Student: The target is Protein GrpE from the Patescibacteria group, possibly just one domain: MDDHQQDEEQPTEDDVRSEAEGGEMTSTVEQNLDYKDSYLRAVADYDNLKKEIVRLRGEYARYAAVEVVREFLPVYDNLKKALEHAPASDGCTKWTEGIGLIADQCGKVLAAAGVQAVDEVGMPFDPTVHEALMREKRDGAVTDTVVKVVEPGYRLHDRVLRPAKVIVAE

The starting nanobody, numbered sequentially along its chain, is: QVQLVESGGGLVQAGGSLRLSCAASGITFSFSAMAWYRQDPGKQRALVARIYTLGITQYDDSVKGRFTISRDNAKNTVHLQMNSLKPEDTAVYYCNAYSEEEEERYWGQGTQVTVSS

Predicted complex (target, then binder):
């Protein structure tokens, strides 16, 4: 079944190596070299296009999710603020707990999509992920560190969706 | 086996401070909402403060501005910082966990807080 499969290579090389003949045969060899170069270029272009299509598909999906997530962030912020101001009376406790669990679910969905919060205190100020609202003197704080996060920031993978609004030590 | 162990209770003068701690084991702490409840003699347990897995907090009106709930997911602990204590804050305080995966509630044994005049 597998015997005669190795015979295919010789005719191609014989065609290329018949350059010792006359001038018109030399012209034919030059044409064959031009076609070979054009073929190899086309194969390389096709392979590059295939790789670019895969890359663009990934970027398109990531780009579409970025805009939806960015528009959702104010809704998520308002949900969290509403819960922080919700009454904690016994008659409302189960209802507000249910809403709090929904907010946790929203946060888990964001995390599963790759969204990470920018909300740590004690970090050096970084203008790529932080927006300084003001500077304050703080006992024991290192100059140019985040002492308070007023509004959390978010990033998706390596893209900042919204900087954190912070107060920085002077 | 789920265990919630409270500590940090005791006797304190009015205006003083206490810090309650609750160590949790046997649950997935990062997926559990944590809370502190209080119980007065002859009454049902009442919510004092709750903290959700992502840090959203809720407080009873009587303790807003005086008490702060916090959690440390690395150490599986929840804390209640109790400042400006009043005699009315005297109660048994219970740690509570709600496991979101199991949809089950767990309670600690409670710790006494007594605030003297």
């Amino acid at each position: 079944m597998d015997d005669h499969q190795q015979d295919e290579e010789q005719p191609t090389e014989d065609d290329v190596r018949s350059e010792a003949e006359g001038g018109e045969m030399t012209s034919t060899v030059e044409q064959n070299l031009d076609y070979k170069d054009s073929y190899l270029r086309a194969v390389a272009d096709y392979d590059n296009l295939k790789k670019e299509i895969v890359r663009l598909r990934g970027e398109y999906a990531r780009y579409a999710a970025v805009e939806v997530v960015r528009e959702f962030l104010p809704v998520y912020d308002n949900l969290k603020k509403a819960l922080e101001h919700a009454p904690a009376s016994d008659g409302c406790t189960k209802w507000t707990e249910g809403i709090g669990l929904i907010a946790d679910q929203c946060g888990k969905v964001l995390a599963a999509a790759g969204v990470q919060a920018v909300d740590e205190v004690g970090m050096p100020f970084d203008p790529t992920v932080h927006e300084a609202l003001m500077r304050e003197k703080r006992d024991g704080a290192v100059t140019d560190t985040v002492v308070k996060v007023v509004e959390p920031g978010y990033r998706l993978h390596d893209r900042v969706l919204r900087p954190a609004k912070v107060i920085v030590a002077e | 086996q789920v265990q919630l162990v409270e500590s940090g209770g005791g006797l304190v003068q009015a205006g003083g401070s206490l810090r309650l701690s609750c160590a949790a084991s046997g649950i997935t702490f990062s997926f559990s909402a944590m809370a502190w409840y209080r119980q007065d003699p002859g009454k049902q347990r009442a919510l004092v403060a709750r903290i959700y897995t992502l840090g959203i907090t809720q407080y009873d009106d009587s303790v807003k501005g005086r008490f702060t709930i916090s959690r440390d997911n690395a150490k599986n602990t929840v804390h209640l910082q109790m400042n400006s204590l009043k005699p009315e804050d005297t109660a048994v305080y219970y740690c509570n966990a709600y496991s979101e995966e199991e949809e089950e509630r767990y309670w600690g044994q409670g710790t006494q807080v007594t605030v003297s005049s």

Tutor: All structures and binding outcomes here are predictions from a modeled interface, not measurements.

Student: What happens in the first trial, with aspartate in place of the binder's Glu100?

Tutor: This CDR3 glutamate lies against the target's Leu101 and forms a salt bridge with Lys108, close to the like-charged Asp104. The mutation is predicted to weaken binding. No reliable pose emerges, but the shorter acid may struggle to reach the lysine.

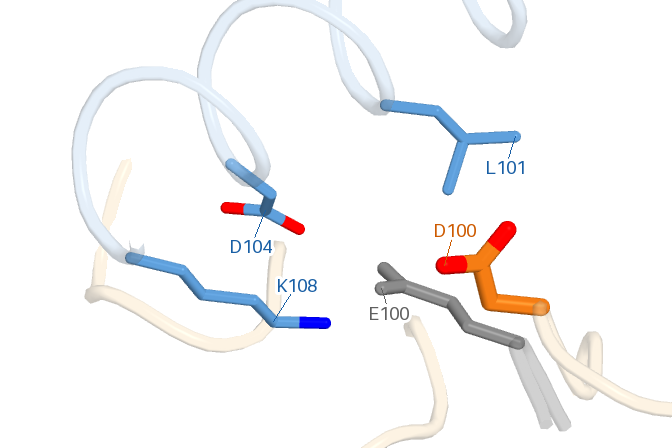
Aspartate in place of Glu100 near the target's Leu101, Asp104 and Lys108, with the old side chain gray, the new orange and target residues blue. Here and below, any dashes link polar atoms that lie close in one sampled model; the discussion ignores those that don't recur across predictions.

Student: And lysine in place of Thr53, in CDR2?

Tutor: Thr53 nestles against the target's Asp104, hydrogen bonding through both backbone and side chain. Lysine scores far below the reference, still the starting design. Its placement is uncertain; crowding may outweigh any attraction to the acid.

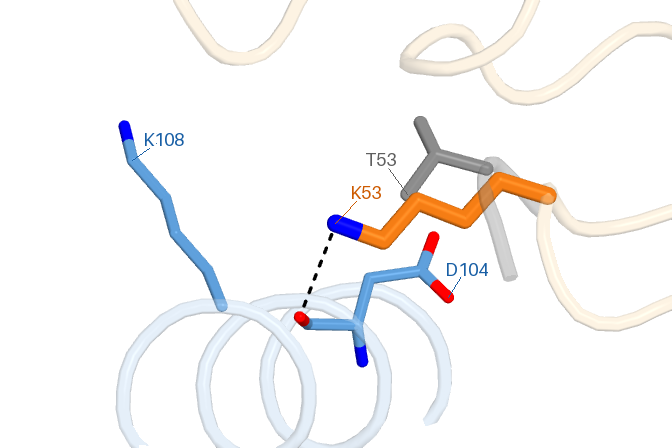
Lysine in place of Thr53, beside the target's Asp104 and Lys108.

Student: What about serine in place of Thr53, threonine in place of Ile56 and asparagine in place of Gln58?

Tutor: Besides Thr53's hold on the target's Asp104, Ile56 rests on Lys80 and Leu83, while Gln58 grazes Leu83, Ala86 and Thr96. Predicted binding is essentially unchanged. Ser53 hydrogen bonds to Asp104 and Lys108, and Asn58 to the backbone of Leu83 and Ala86, but Thr56 loses Lys80. Gains and losses may cancel.

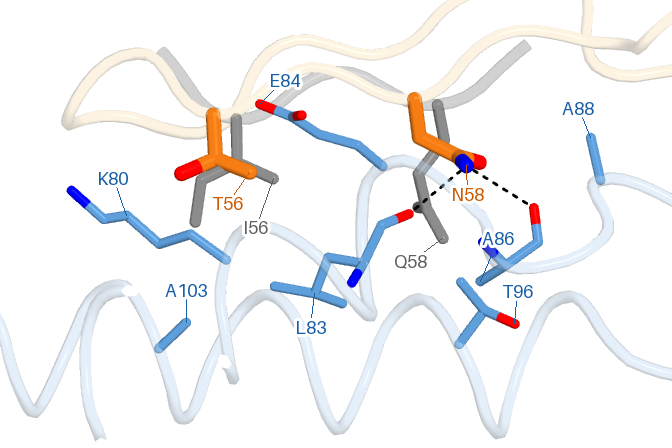
Asparagine in place of Gln58 and threonine in place of Ile56, near the target's Lys80, Leu83 and Ala86.

Student: Suppose we put tyrosine in place of Phe31, serine in place of Thr57 and serine in place of Arg105?

Tutor: Phe31 in CDR1 leans on the target's Lys108, Thr57 skims Leu83 and Glu84, and Arg105 in CDR3 forms a salt bridge with Glu97. This is a poorer predicted binder, with no dependable pose. Losing the bridge is a plausible cause, though the mutations cannot be separated.

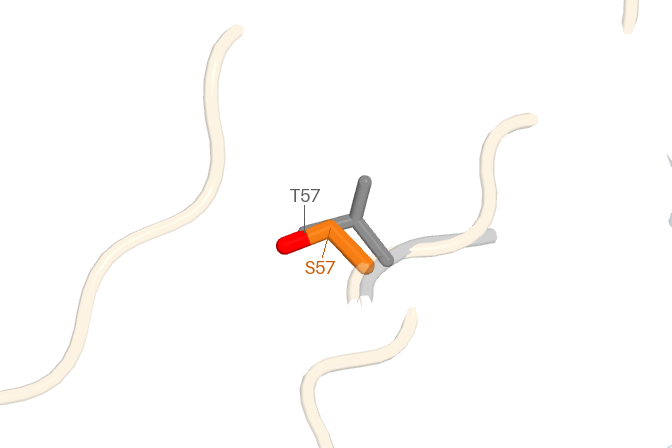
Serine in place of Thr57, with no target residue near enough to draw.

Student: How does phenylalanine in place of Tyr59 fare?

Tutor: Tyr59 only brushes Ala88 in a target loop. The variant scores level with the reference. Phenylalanine makes the same faint contact, so the hydroxyl seems dispensable.

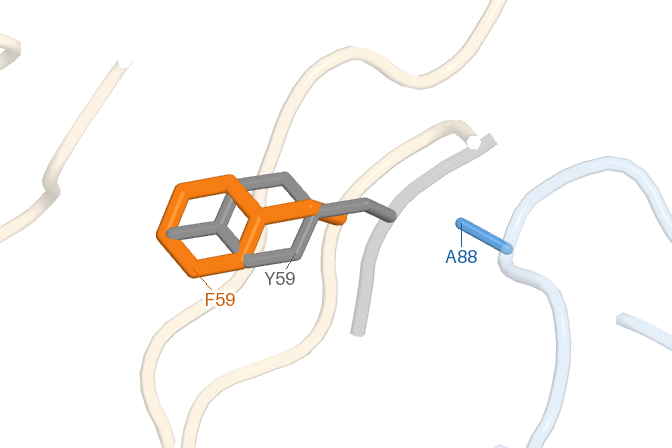
Phenylalanine in place of Tyr59, near the target's Ala88.

Student: And tyrosine in place of Phe31, alanine in place of Thr53 and lysine in place of Leu54?

Tutor: Phe31 meets the target's Lys108 and Thr53 holds Asp104; Leu54 touches Gly107 and hydrogen bonds to Asp104 through its backbone. Predicted binding stays about the same. Tyr31 keeps its contact, both backbone bonds survive, and Lys54 lies against Asp104 and Gly107, perhaps offsetting the lost threonine hydroxyl.

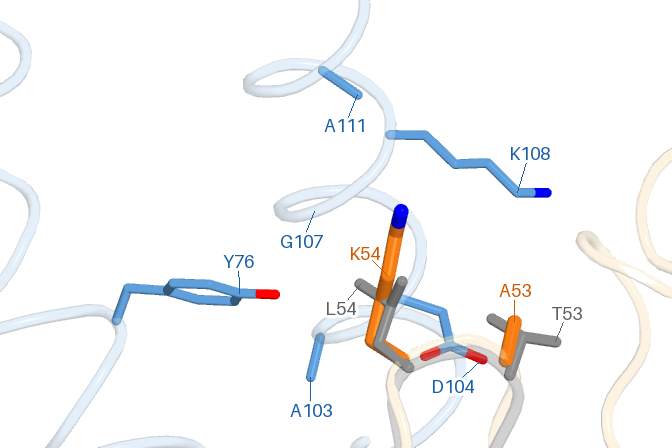
Lysine in place of Leu54 and alanine in place of Thr53, around the target's Asp104, Gly107 and Lys108.

Student: What does arginine in place of Thr53 do?

Tutor: It replaces the small side chain bonded to the target's Asp104, and is predicted to destabilize the complex greatly. The model cannot settle on a pose. As with lysine, size is the likely problem.

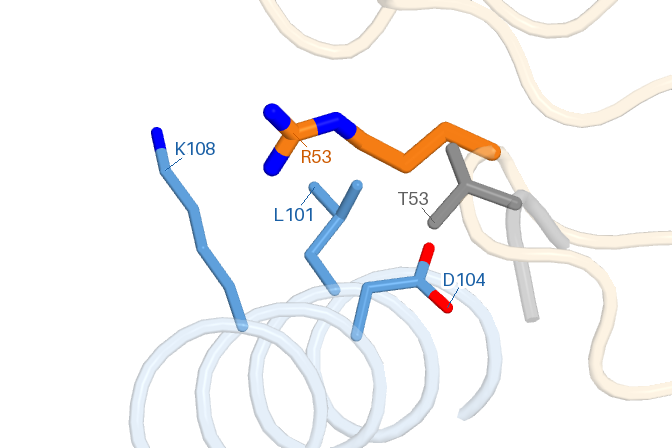
Arginine in place of Thr53, near the target's Leu101, Asp104 and Lys108.

Student: What about isoleucine in place of Leu54?

Tutor: Leucine contacts the target's Gly107, with its backbone bonded to Asp104. Isoleucine is predicted to strengthen binding, and this design becomes the reference. It keeps the backbone bond but lies against Lys80 and Ala103, while the binder's Ile56 gains Glu84. Branching nearer the backbone may suit this helical surface better.

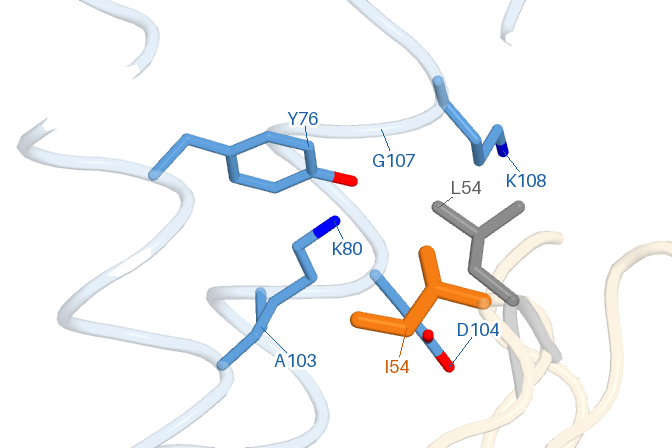
Isoleucine in place of Leu54, among the target's Lys80, Ala103, Asp104 and Gly107.

Student: And leucine in place of Arg105?

Tutor: Arginine pairs with the target's Glu97. The variant is predicted to bind much more weakly. No trustworthy pose results, but leucine cannot form a salt bridge and probably leaves that acid less well satisfied.

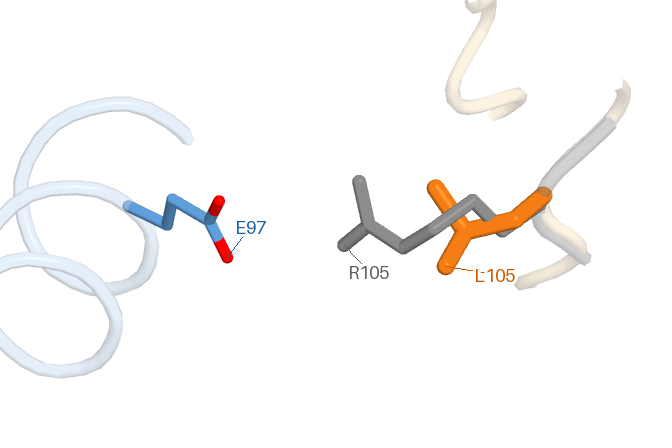
Leucine in place of Arg105, near the target's Glu97.

Student: How about tryptophan in place of Tyr52?

Tutor: In the reference, this CDR2 tyrosine covers the target's Gly100 and Asp104. Tryptophan is predicted to stabilize the complex and is carried forward. It also reaches Leu83, Glu97 and Leu101, although the binder's Arg50 loses its packing against Glu97. Glycine has no side chain, which likely leaves room for the broader ring to settle between the leucines.

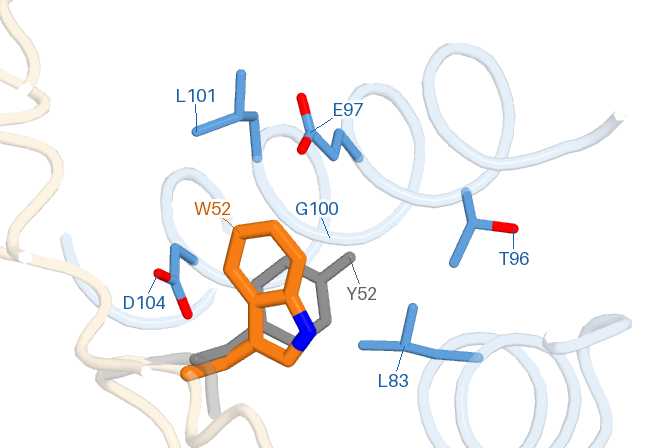
Tryptophan in place of Tyr52, amid the target's Leu83, Glu97, Gly100, Leu101 and Asp104.

Student: What happens with glutamate in place of Thr53?

Tutor: Threonine still hydrogen bonds to the target's Asp104. Glutamate makes a far poorer predicted binder. It gains a salt bridge with Lys108, but loses those hydrogen bonds and puts negative charge beside Asp104. With both charges faring badly, this position appears to need something small.

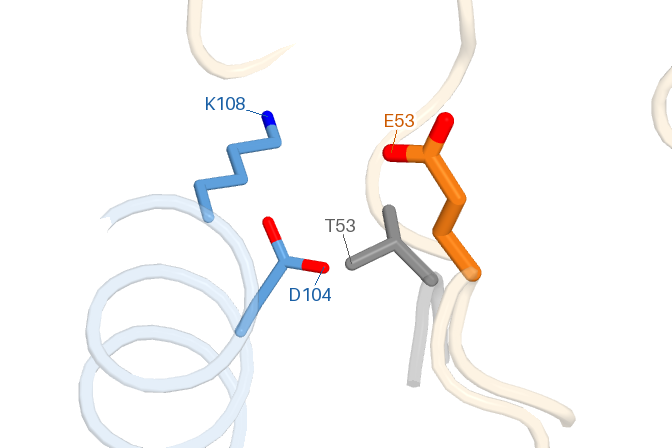
Glutamate in place of Thr53, beside the target's Asp104 and Lys108.

Student: Now take lysine in place of Tyr59, glycine in place of Glu100 and methionine in place of Arg105.

Tutor: Tyr59 skims the target's Ala88, Glu100 lies against Leu101 and Asp104, and Arg105 pairs with Glu97. Together the mutations score far below the reference. Lys59 remains peripheral, and neither Gly100 nor Met105 holds a steady contact, so CDR3's lost grip is the probable cause.

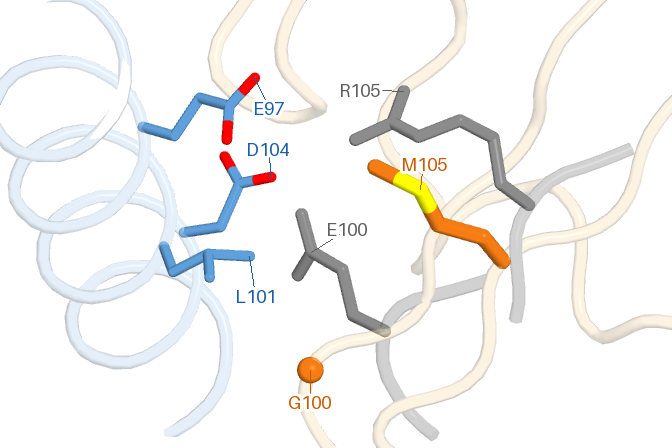
Glycine in place of Glu100 and methionine in place of Arg105, near the target's Glu97, Leu101 and Asp104.

Student: And lysine in place of Arg50, tyrosine in place of Thr53 and tryptophan in place of Ile56?

Tutor: Arg50 forms a salt bridge with the target's Glu97, Thr53 holds Asp104, and Ile56 rests on Lys80, Leu83 and Glu84. The combination is predicted to weaken binding sharply, and its pose is unresolved. Bulk at position 53 is a suspect, but any of these mutations could contribute.

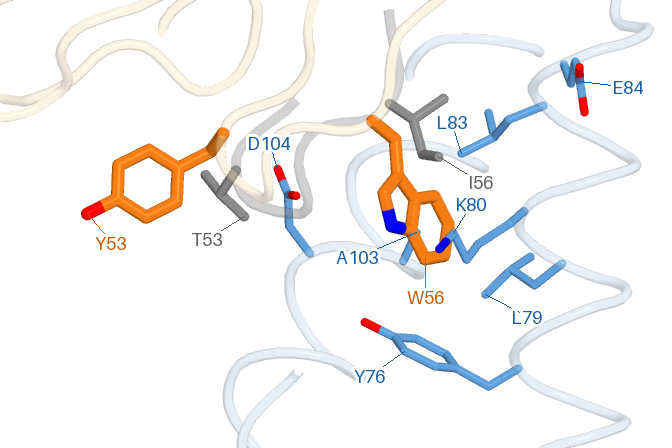
Tryptophan in place of Ile56 and tyrosine in place of Thr53, near the target's Lys80, Leu83, Glu84 and Asp104.

Student: What about tryptophan in place of Ile56 alone?

Tutor: Isoleucine sits on the target's Lys80, Leu83 and Glu84. This variant is predicted to bind more weakly. The ring leaves Glu84 and reaches Tyr76, Leu79 and Ala103, but the binder's Ile54 loses Lys80, and Gln58 loses a hydrogen bond to Leu83's backbone. The extra bulk seems to displace its neighbors.

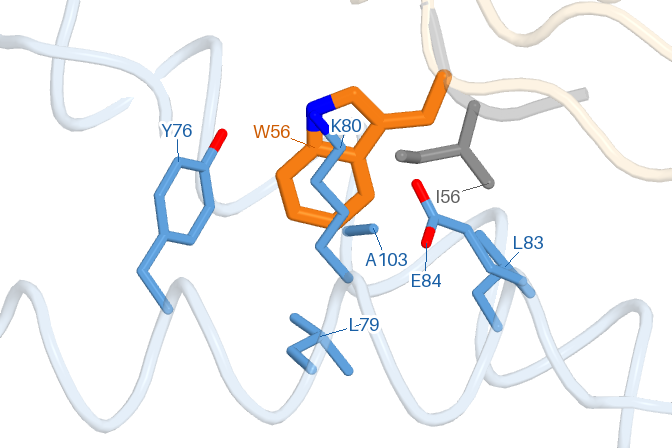
Tryptophan in place of Ile56, among the target's Tyr76, Leu79, Lys80, Leu83 and Ala103.

Student: How do threonine in place of Ile54, valine in place of Ile56 and glutamate in place of Tyr59 fare?

Tutor: Ile54 touches the target's Lys80 and Ala103 and bonds to Asp104 through its backbone. Ile56 covers Lys80, Leu83 and Glu84, and Tyr59 grazes Ala88. The set is predicted to destabilize the complex. The packing partners remain, but Thr54 lacks the backbone bond; that loss or the reduced nonpolar surface may be responsible.

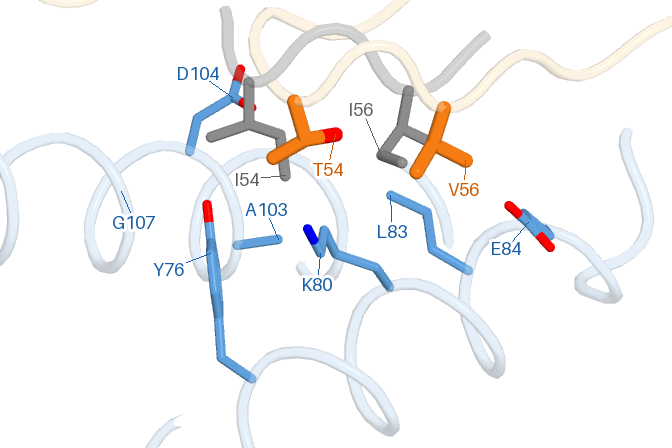
Threonine in place of Ile54 and valine in place of Ile56, near the target's Lys80, Leu83, Ala103 and Asp104.

Student: And leucine in place of Ala33, threonine in place of Ile56 and asparagine in place of Gln58?

Tutor: Ala33 in CDR1 hardly reaches the target's Asp104, Ile56 rests on Lys80, Leu83 and Glu84, and Gln58 bonds to Leu83's backbone. The result is a better predicted binder and becomes the reference. Leu33 meets Glu97 and Leu101, Thr56 keeps isoleucine's partners, and Asn58 adds a bond to Ala86's backbone. The binder's Arg50 now bonds to the backbone of the target's Thr93 and lies against Thr96 and Glu97. Leu33 may fill a gap, but no trial isolates it; the other mutations appeared earlier, without net gain, in a different background.

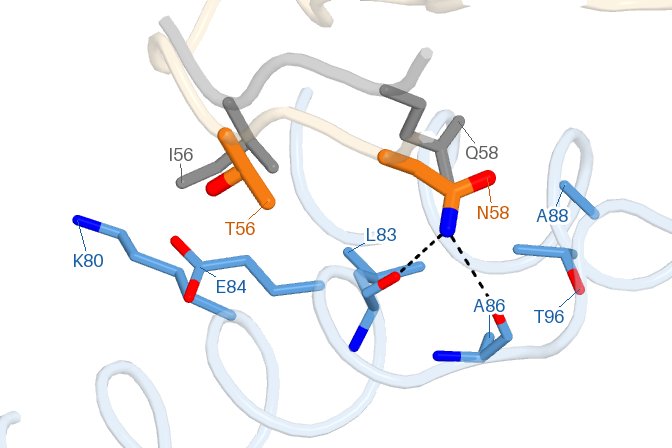
Threonine in place of Ile56 and asparagine in place of Gln58, near the target's Lys80, Leu83, Glu84 and Ala86.

Student: What does leucine in place of Tyr59 do?

Tutor: Tyrosine still just brushes the target's Ala88. Predicted binding hardly moves. Leucine is equally marginal, suggesting this position contributes little.

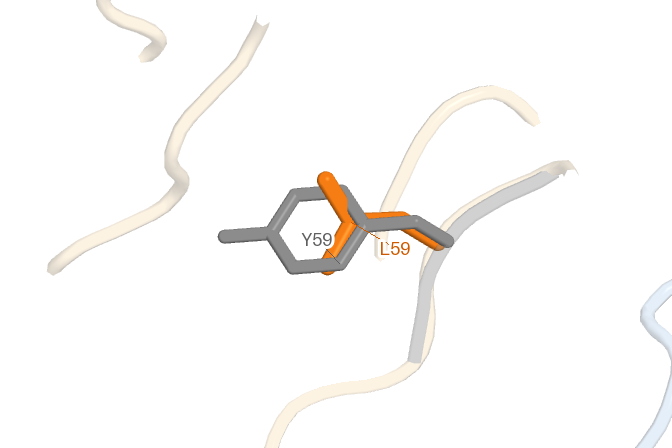
Leucine in place of Tyr59, with no target residue close enough to show.

Student: And lysine in place of Arg105?

Tutor: Arginine forms the salt bridge with the target's Glu97. Lysine scores below the reference. The bridge persists, so the contacts don't explain the drop; arginine's broader charged group may engage the acid better.

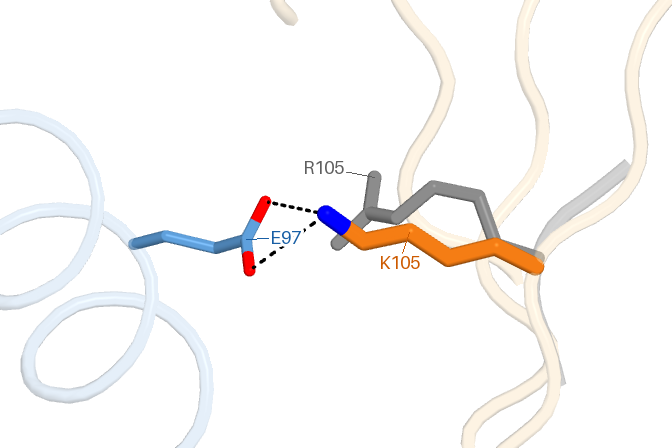
Lysine in place of Arg105, near the target's Glu97.

Student: Which design is best overall?

Tutor: The one carrying Leu33, Trp52, Ile54, Thr56 and Asn58. It has a confidently modeled interface and is predicted to bind far more tightly than the start: QVQLVESGGGLVQAGGSLRLSCAASGITFSFSLMAWYRQDPGKQRALVARIWTIGTTNYDDSVKGRFTISRDNAKNTVHLQMNSLKPEDTAVYYCNAYSEEEEERYWGQGTQVTVSS

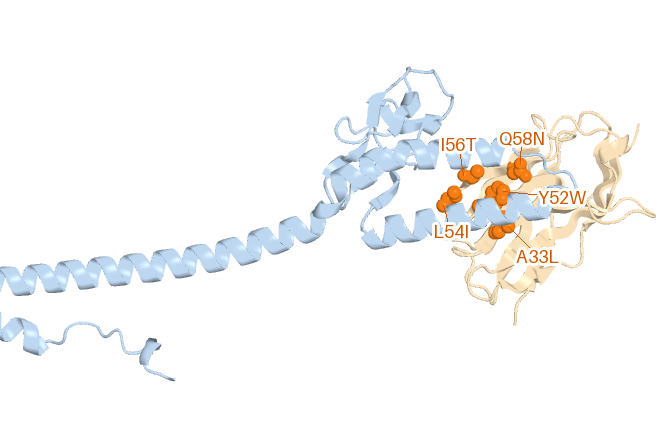
The final complex, with the target pale blue, the binder pale orange and changed side chains as orange spheres.

Student: So what does this target want from a binder?

Tutor: The predictions favor close packing against its helices, led by CDR2. That means tryptophan at binder position 52 over the target's Gly100, a small residue such as threonine at 53 beside Asp104, and isoleucine at 54 against Lys80 and Ala103. They also favor, as a set, leucine at 33, compact threonine at 56 and asparagine at 58 bonding to the target's backbone. In CDR3, they favor keeping the binder's Arg105 for the target's Glu97, and Glu100 for Leu101 and Lys108. Position 59 appears tolerant. They disfavor long or charged side chains at 53, tryptophan at 56, a shorter side chain at 100 and every replacement tried for Arg105, even lysine.